User: What chemical problem does a binder face on the phage tail assembly chaperone TAC from Amphritea atlantica?

Reply: The site mixes hydrophobic helix surfaces with acidic and basic side chains, so an antibody must cover the greasy parts without stranding charges. Every structure and outcome here is a computed prediction, unconfirmed by experiment.

User: These are the sequences, numbered sequentially along each chain.

Target: MPLFDPKKTRLGKPVKKSFMGADVYILTGLNALQGIRFHEELAALDDKAEDFKVRYDAAVVKHRVVNAKGEPLYSDTVDELAKNHDSKLISQLCTVVLSAMDAPHQVGDAVKN

Starting Fv: VH: QVQLVQSGAEVKKPGASVKVSCKASGYFPPYYSYHWVRQAPGQGLEWIGKIKLRNGKTHFNQKFEDRATLTVDRSTSTVYMELSSLRSEDTAVYYCAKSVPLQPTYWGQGTTVTVSS VL: DIQMTQSPSSLSASVGDRVTITCRTSGNIGNFLAWYQQKPGKAPKLLIYNAFIRDDAVPSRFSGSGSGTDYTLTISSLQPEDFATYYCQHEFWSAWTFGGGTKVEIK

Predicted structure:
């Protein structure tokens, strides 16, 4: 009986996508600390507020869009993204994140968070 | 680890109350919300309400607001739904479900509640 | 509150057919939409969440599409195990709302 390979629990690499003619990288899986930070930020949003969708999209982009080195592309807060960035473009980038997360049941892929 | 286990079937008389439990195995982080949904025989799915674990805040379908109560016991990782002033039309399967954004929603197995005279 | 209008309410189809089920919402729900499959006597089974994302172990013949107020579940080649009732559901806007369901029956 083969031994379980501990590398099978490692996160996969960021997924490369194109946005506005440039490369962006998407975290489809998060480590434990990243996951806690992301989910706590989303849980703190007021889901009755008029701007909930705008802030939701900003949070997804902030926590899941990275550069080629895997570092967050945006240093902005969610509030700064919601106030100072084009909401249509942030929403479109959020859609790119969601499209990268629609990965089929592939053996060996990182578990998506 | 994503398993939600609900309490067993209940038979109640009109006017009584029922309290259904939903126990999470293991992970019970505060950023989860727990929802209750029911389905009467041959009918669709009907949302009852939710409780946010972070702050205990609840939000109900207006239909149930006067009769439904959601609580949490963090020491046992258990969420409760209580429905009072039961009527025959409350006969249904009651489901709990837990959710967090960008993760799948996980459902309990359901609890059959029968209200009969 | 968001109202969900699911169509058709029922359909008859043969194995191998392409099946399309639609969900129209009363306001823009920003991809906060899920699709469920339910067979008699069983809990709802999640198929698609966030409009596009297949749940783990869901066959690739199931796909979600749409945006804004119009969303679609597609079964590209219907299989015998796919005869069930399907529900759309809005989540994360103050409340959950379910569509009325679509019963997919064998022809």
């Amino acid at each position: 009986m083969p031994l379980f390979d501990p590398k099978k629990t490692r996160l996969g690499k960021p997924v490369k996508k194109s946005f506005m003619g440039a490369d962006v990288y998407i975290l489809t899986g998060l480590n434990a600390l990243q996951g806690i930070r992301f989910h706590e930020e989303l849980a703190a949003l007021d889901d009755k507020a008029e701007d909930f969708k705008v802030r939701y999209d900003a949070a997804v982009v902030k926590h899941r869009v990275v550069n080629a080195k895997g570092e967050p592309l945006y240093s902005d807060t969610v509030d700064e993204l919601a106030k100072n960035h084009d909401s249509k473009l942030i929403s479109q980038l959020c859609t790119v994140v969601l499209s990268a997360m629609d990965a089929p049941h592939q053996v060996g892929d990182a578990v998506k968070n | 680890q994503v398993q939600l286990v609900q309490s067993g079937a209940e038979v109640k008389k009109p006017g009584a109350s029922v309290k259904v439990s939903c126990k999470a195995s293991g992970y019970f982080p505060p950023y989860y919300s727990y929802h209750w949904v029911r389905q009467a025989p041959g009918q669709g799915l009907e949302w009852i309400g939710k409780i946010k674990l972070r702050n205990g805040k609840t939000h109900f379908n207006q239909k149930f607001e006067d009769r439904a109560t959601l609580t949490v016991d963090r020491s046992t990782s258990t969420v409760y739904m209580e429905l009072s002033s039961l009527r025959s039309e409350d006969t249904a399967v009651y489901y709990c479900a837990k959710s967090v954004p960008l993760q799948p929603t996980y459902w309990g197995q359901g609890t059959t509640v029968t209200v009969s005279s | 509150d968001i109202q969900m209008t699911q169509s058709p309410s029922s359909l008859s189809a043969s194995v191998g057919d392409r099946v399309t089920i639609t969900c129209r919402t009363s306001g823009n729900i920003g991809n906060f939409l899920a699709w469920y499959q339910q067979k008699p006597g069983k809990a709802p089974k999640l198929l698609i969440y966030n409009a596009f994302i297949r749940d783990d172990a869901v066959p690739s013949r199931f796909s979600g599409s749409g945006s804004g107020t119009d969303y679609t579940l597609t079964i590209s080649s219907l299989q015998p195990e796919d005869f069930a009732t399907y529900y759309c559901q809005h989540e994360f806007w103050s409340a959950w709302t379910f569509g009325g369901g679509t019963k997919v029956e064998i022809k």

The best design so far is the parent. Tell me plainly whether these replacements together help or harm: L to W at VH position 102, and in VL, N to I at 50, F to L at 52 and S to I at 94.

Reply: They harm predicted binding. In the parent, VH L102 in CDR-H3 nestles against target F38, V60, L98 and M101. VL N50 grazes target Y56 and L98, VL F52 covers L98, and VL S94 shares a backbone hydrogen bond with target D47. The variant has no reliable pose. Tryptophan may be too bulky, but its effect is not isolated.

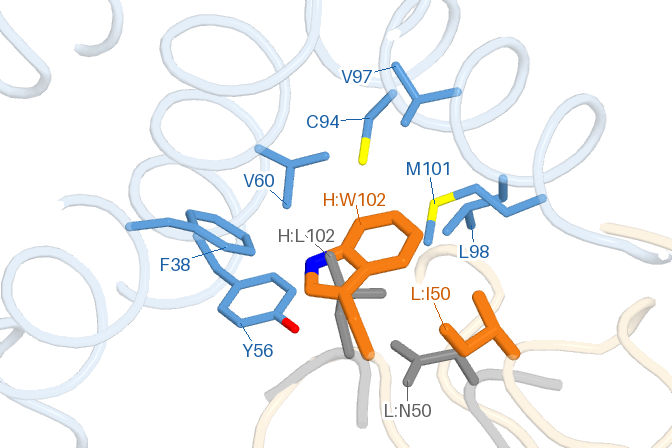
VH L to W at 102 and VL N to I at 50 near target F38, Y56 and L98, with old side chains gray, new ones orange and target residues blue. Dashes in these pictures mark polar contacts in a single prediction; the description keeps to bonds found in a majority of the models.

User: State whether Y to I at VH position 31 is favourable or unfavourable.

Reply: Unfavourable, as modelled. The CDR-H1 tyrosine lies against target H39 and E40, and with isoleucine the placement becomes uncertain. This parent may need the ring's broad surface.

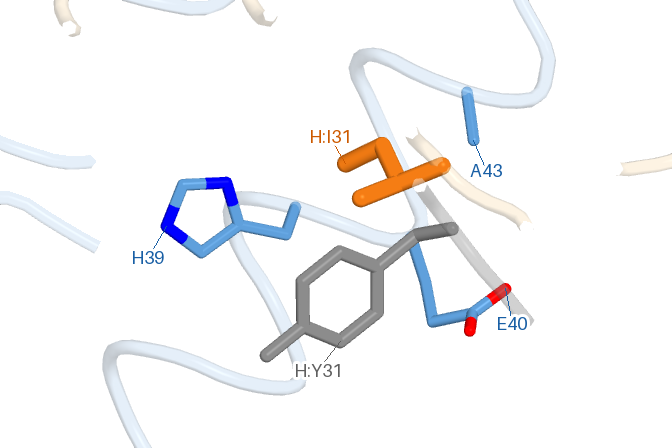
VH Y to I at 31 beside target H39, E40 and A43.

User: Claim: P to M at VH position 30 with K to I at VH 52 binds better. Agree or disagree?

Reply: Disagree; it is predicted to bind worse, with no dependable pose. VH P30 only brushes target E40, while VH K52 donates a hydrogen bond to the target A43 backbone. Isoleucine's side chain cannot do that, though losing the rigid proline could also matter.

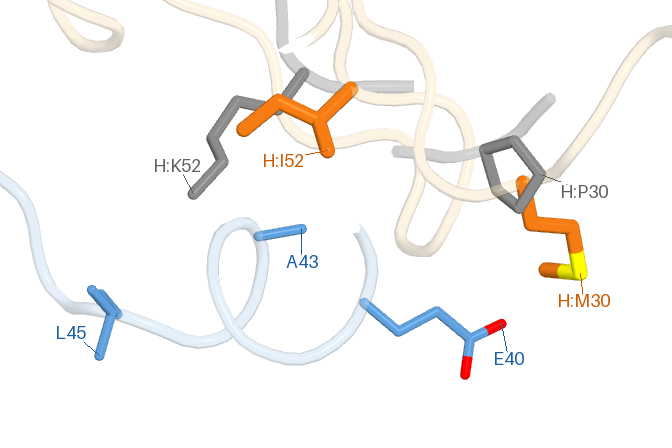
VH P to M at 30 and K to I at 52 near target E40, A43 and L45.

User: Is L to V at VH position 102 with R to E at VL 54 worse than the parent?

Reply: Yes, it is predicted to be worse, and its placement is unclear. Valine has less reach into the hydrophobic patch, and glutamate puts a negative charge where arginine skims target D102. Either could be responsible.

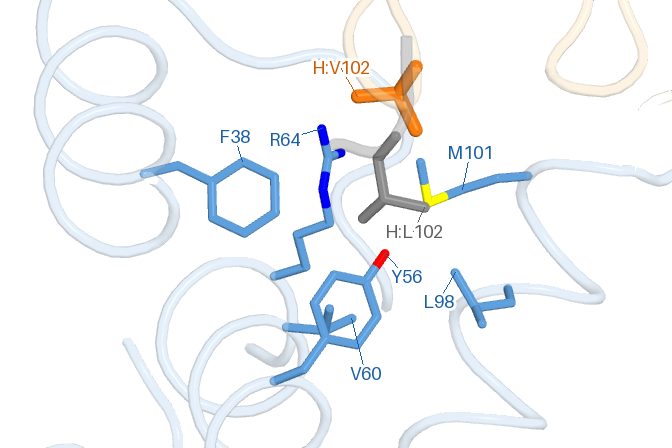
VH L to V at 102 facing target F38, V60, L98 and M101.

User: Does F to V at VL position 32 help or harm?

Reply: It harms modelled binding. This CDR-L1 ring rests on target F52, K53 and Y56. Valine yields no trustworthy pose, probably because it is too small to span that surface.

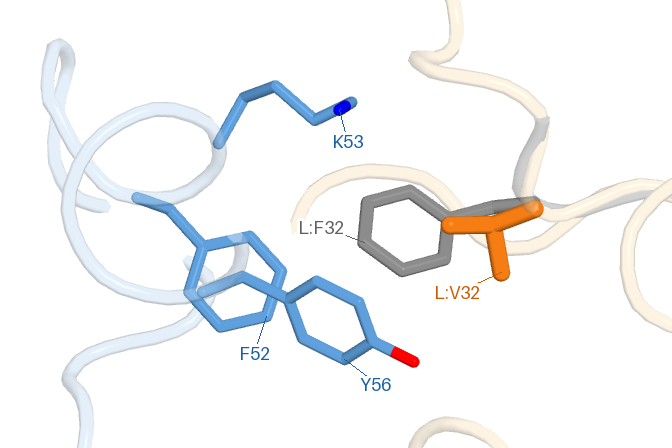
VL F to V at 32, laid onto the parent's pose, near target F52, K53 and Y56.

User: Is N to Y at VL position 31 favourable or unfavourable?

Reply: Favourable in the prediction, and this becomes the parent. Asparagine hardly reaches target T95 and L98. Tyrosine lies against target Y56, C94 and L98 and hydrogen-bonds to D57. A ring with a polar tip seems well suited to a hydrophobic patch bordered by an acid.

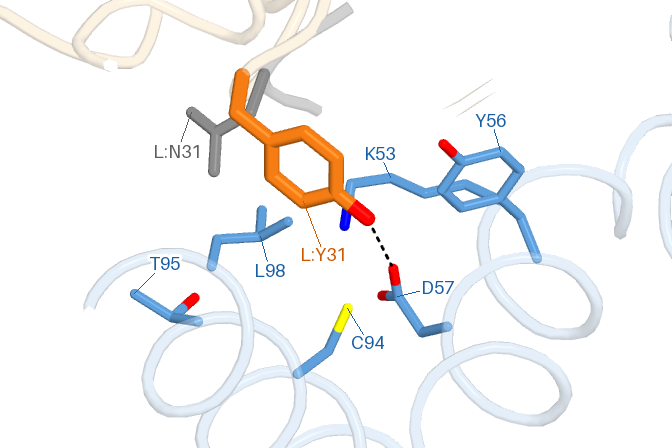
VL N to Y at 31 among target Y56, D57, C94 and L98.

User: Claim: L to T at VH position 102 makes a better binder. Agree?

Reply: Disagree; predicted binding is worse. Leucine contacts target F38, V60 and M101, whereas threonine leaves the pose unresolved. A shorter, more polar side chain presumably fills that greasy patch poorly.

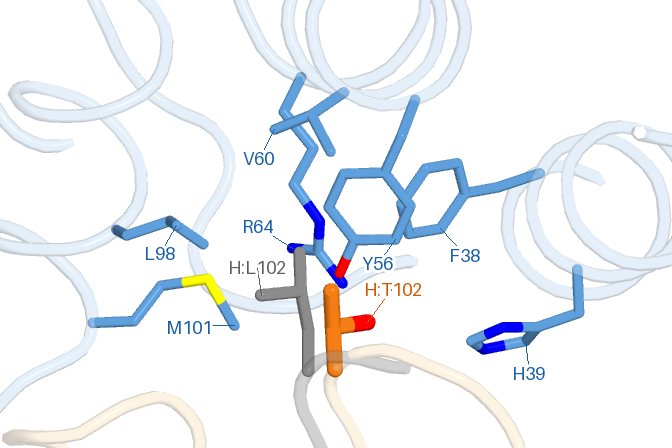
VH L to T at 102 near target F38, V60 and M101.

User: Is R to H at VH position 54 with F to L at VL 32 worse?

Reply: Yes, it is computed to be worse, without a credible pose. The arginine forms a salt bridge with target E40, which a shorter, mostly neutral histidine is unlikely to keep. Leucine removes the ring lying on target K53 and Y56. The two effects cannot be separated.

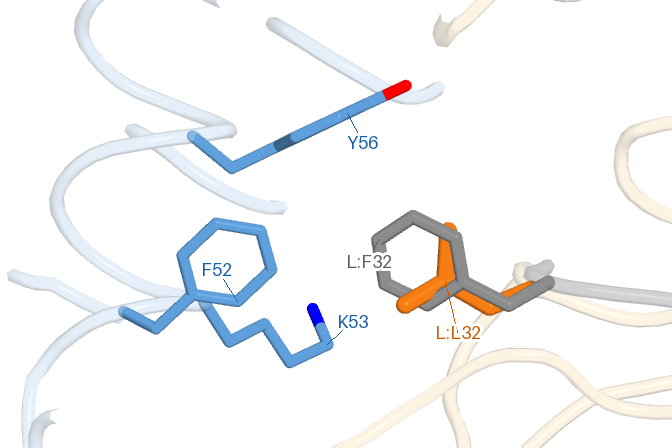
VL F to L at 32 beside target F52, K53 and Y56.

User: Does this set help or harm: in VH, Y to I at 31, K to R at 52 and L to V at 102, plus I to M at VL 53?

Reply: It harms predicted binding greatly. The three VH replacements disturb the contacts with target H39 and E40, the A43 backbone and the F38 patch, while VL I53 normally meets target M101 and D102. No convincing pose remains to show which matters most.

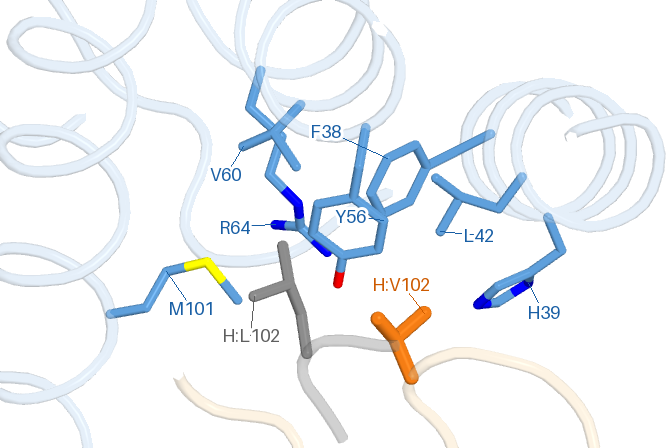
VH L to V at 102 near target F38, V60 and M101.

User: State whether this is favourable: in VH, Y to I at 31 and P to S at 104, and in VL, W to K at 93 and S to G at 94.

Reply: Strongly favourable, as modelled, and all four carry forward. VL position 93 in CDR-L3 trades packing on target F52 for a salt bridge with E50. VH I31 meets target E40 and A43, where tyrosine met H39 and E40. VL position 94 remains marginal, and VH position 104 makes no lasting contact.

The pose also shifts. VH R54 loses its bridge to target E40, and VH V100 gains target L42. VH P101 trades packing on target L42 and Y56 for A43, and its backbone hydrogen-bonds to Y56. No single replacement earns the credit, and since VH I31 fares worse alone, its value probably depends on context.

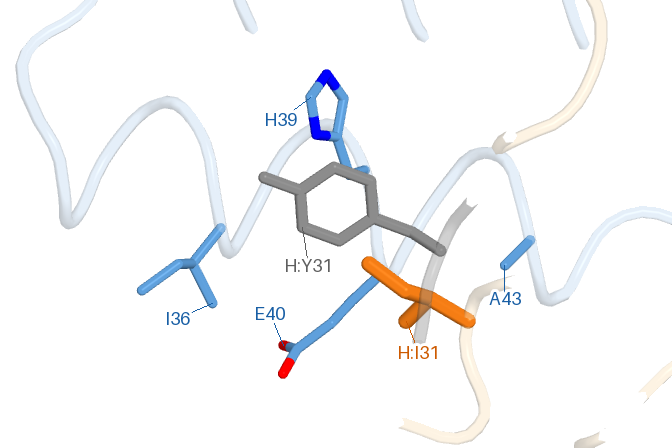
VH Y to I at 31 near target H39, E40 and A43.

User: Claim: G to W at VL position 30 with F to A at VL 52 binds better. Agree?

Reply: Agree, it is predicted to bind better and becomes the parent. Glycine scarcely meets target K53, while tryptophan lies against it, plausibly along the lysine's hydrocarbon stem. Alanine keeps phenylalanine's contact with target D102, and VH P101 moves from target A43 back to L42. Neither replacement is tested alone.

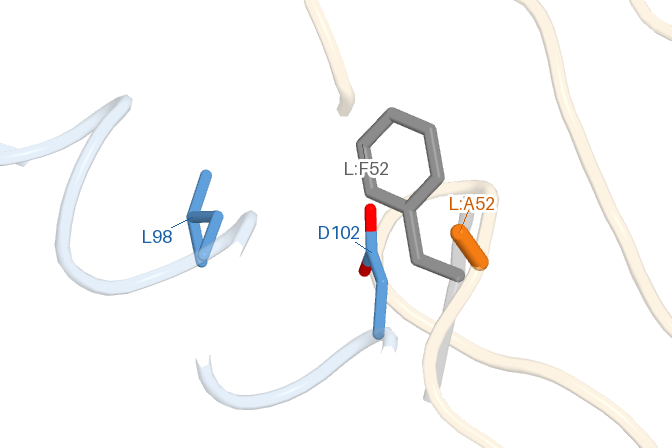
VL F to A at 52 near target L98 and D102.

User: Is Q to Y at VH position 103 worse?

Reply: Yes, modelled binding is worse. Glutamine touches target L42 and hydrogen-bonds to Y56. Tyrosine keeps L42, adds F38 and H39, and bonds to R64 instead. VH L102 gains a backbone bond to target Y56, but VH P101 loses its own, VH K52 loses its salt bridge with target D47, and VL Y31 leaves target C94. The larger ring seems to gain local contact at its neighbours' expense.

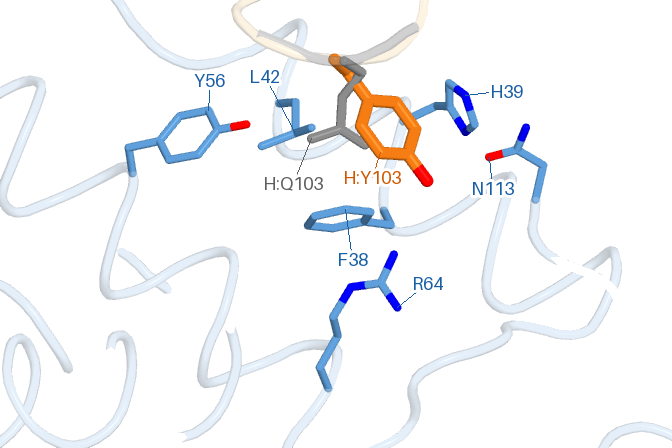
VH Q to Y at 103 among target F38, H39, L42, Y56 and R64.

User: Does T to W at VH position 58 with I to L at VL 53 help or harm?

Reply: Neither, really, in the prediction, so the parent stays. VH position 58 has no stable target contact either way. Leucine keeps target M101 and picks up D102 as VL A52 lets it go, apparently an even trade.

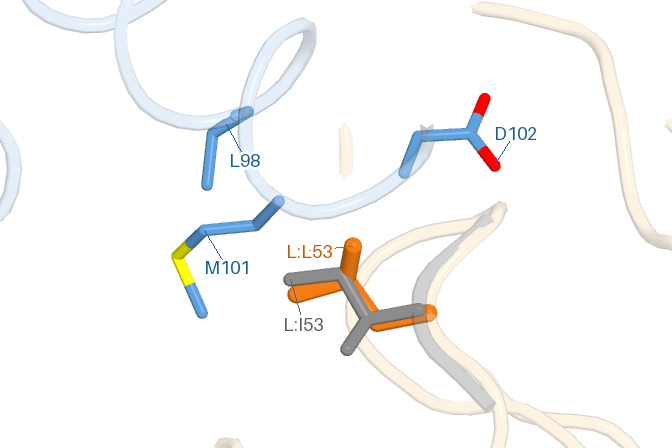
VL I to L at 53 near target L98, M101 and D102.

User: Is G to D at VH position 56 favourable or unfavourable?

Reply: Neither; it looks neutral as computed and is not kept. Neither residue engages the target, so the added charge probably has little to act on.

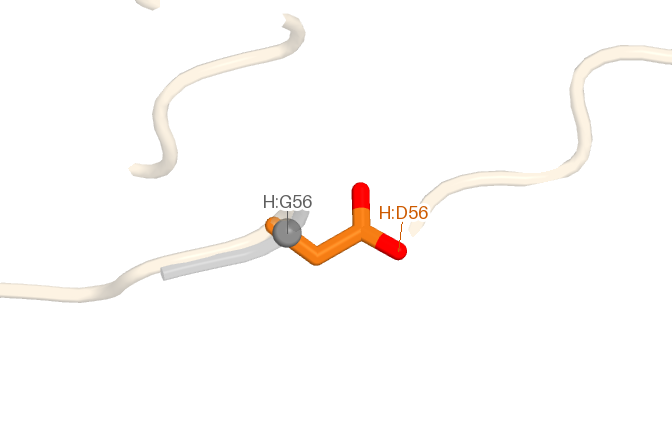
VH G to D at 56, with no target residue close enough to draw.

User: Claim: Q to K at VH position 103 with Y to F at VL 31 binds better. Agree?

Reply: Disagree; predicted binding is far worse, and the pose is uncertain. Lysine puts a charge beside target L42, where glutamine bonds to Y56. Phenylalanine lacks the hydroxyl that can bond to target D57. Either change may contribute.

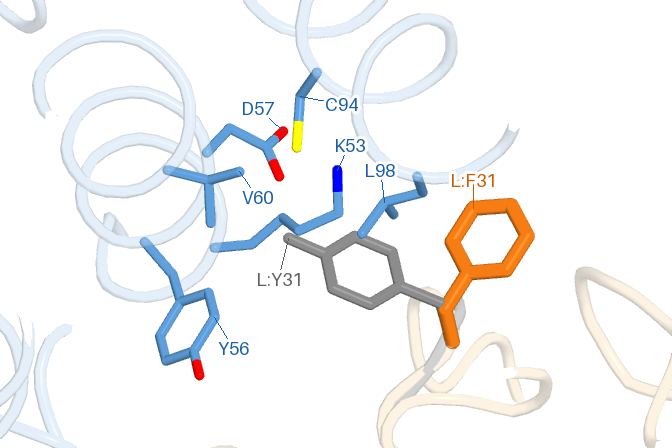
VL Y to F at 31, laid onto the parent's pose, near target Y56, D57, C94 and L98.

User: Which design comes out best, and what does this target want?

Reply: The design from step 11, which has a confidently modelled interface and is predicted to bind far better than the start. It carries VH I31 and S104, and VL W30, Y31, A52, K93 and G94.

Its sequence: VH: QVQLVQSGAEVKKPGASVKVSCKASGYFPPIYSYHWVRQAPGQGLEWIGKIKLRNGKTHFNQKFEDRATLTVDRSTSTVYMELSSLRSEDTAVYYCAKSVPLQSTYWGQGTTVTVSS VL: DIQMTQSPSSLSASVGDRVTITCRTSGNIWYFLAWYQQKPGKAPKLLIYNAAIRDDAVPSRFSGSGSGTDYTLTISSLQPEDFATYYCQHEFKGAWTFGGGTKVEIK

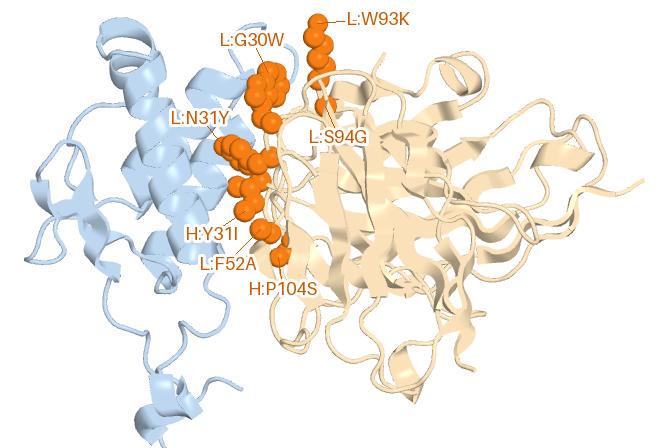
The whole final complex, with the target pale blue, the binder pale orange and side chains that differ from the start as orange spheres.

The predictions favor aromatics in CDR-L1: VL W30 on target K53, VL F32 across target F52, K53 and Y56, and VL Y31 joining hydrophobic contact to a hydrogen bond with target D57. In CDR-H3 they favor VH V100 and P101 against target L42, leucine at VH 102, now on target F52 and Y56, and glutamine at VH 103 bonding to Y56.

Lysines suit the acidic loop, with VH K50 and K52 on target D47 and VL K93 on target E50. VL E91 near target D47 remains an untested possible repulsion. The predictions argue against shrinking VL F32, making VH L102 small and polar, or enlarging VH Q103 to tyrosine, and show no gain from the replacements tried away from the target.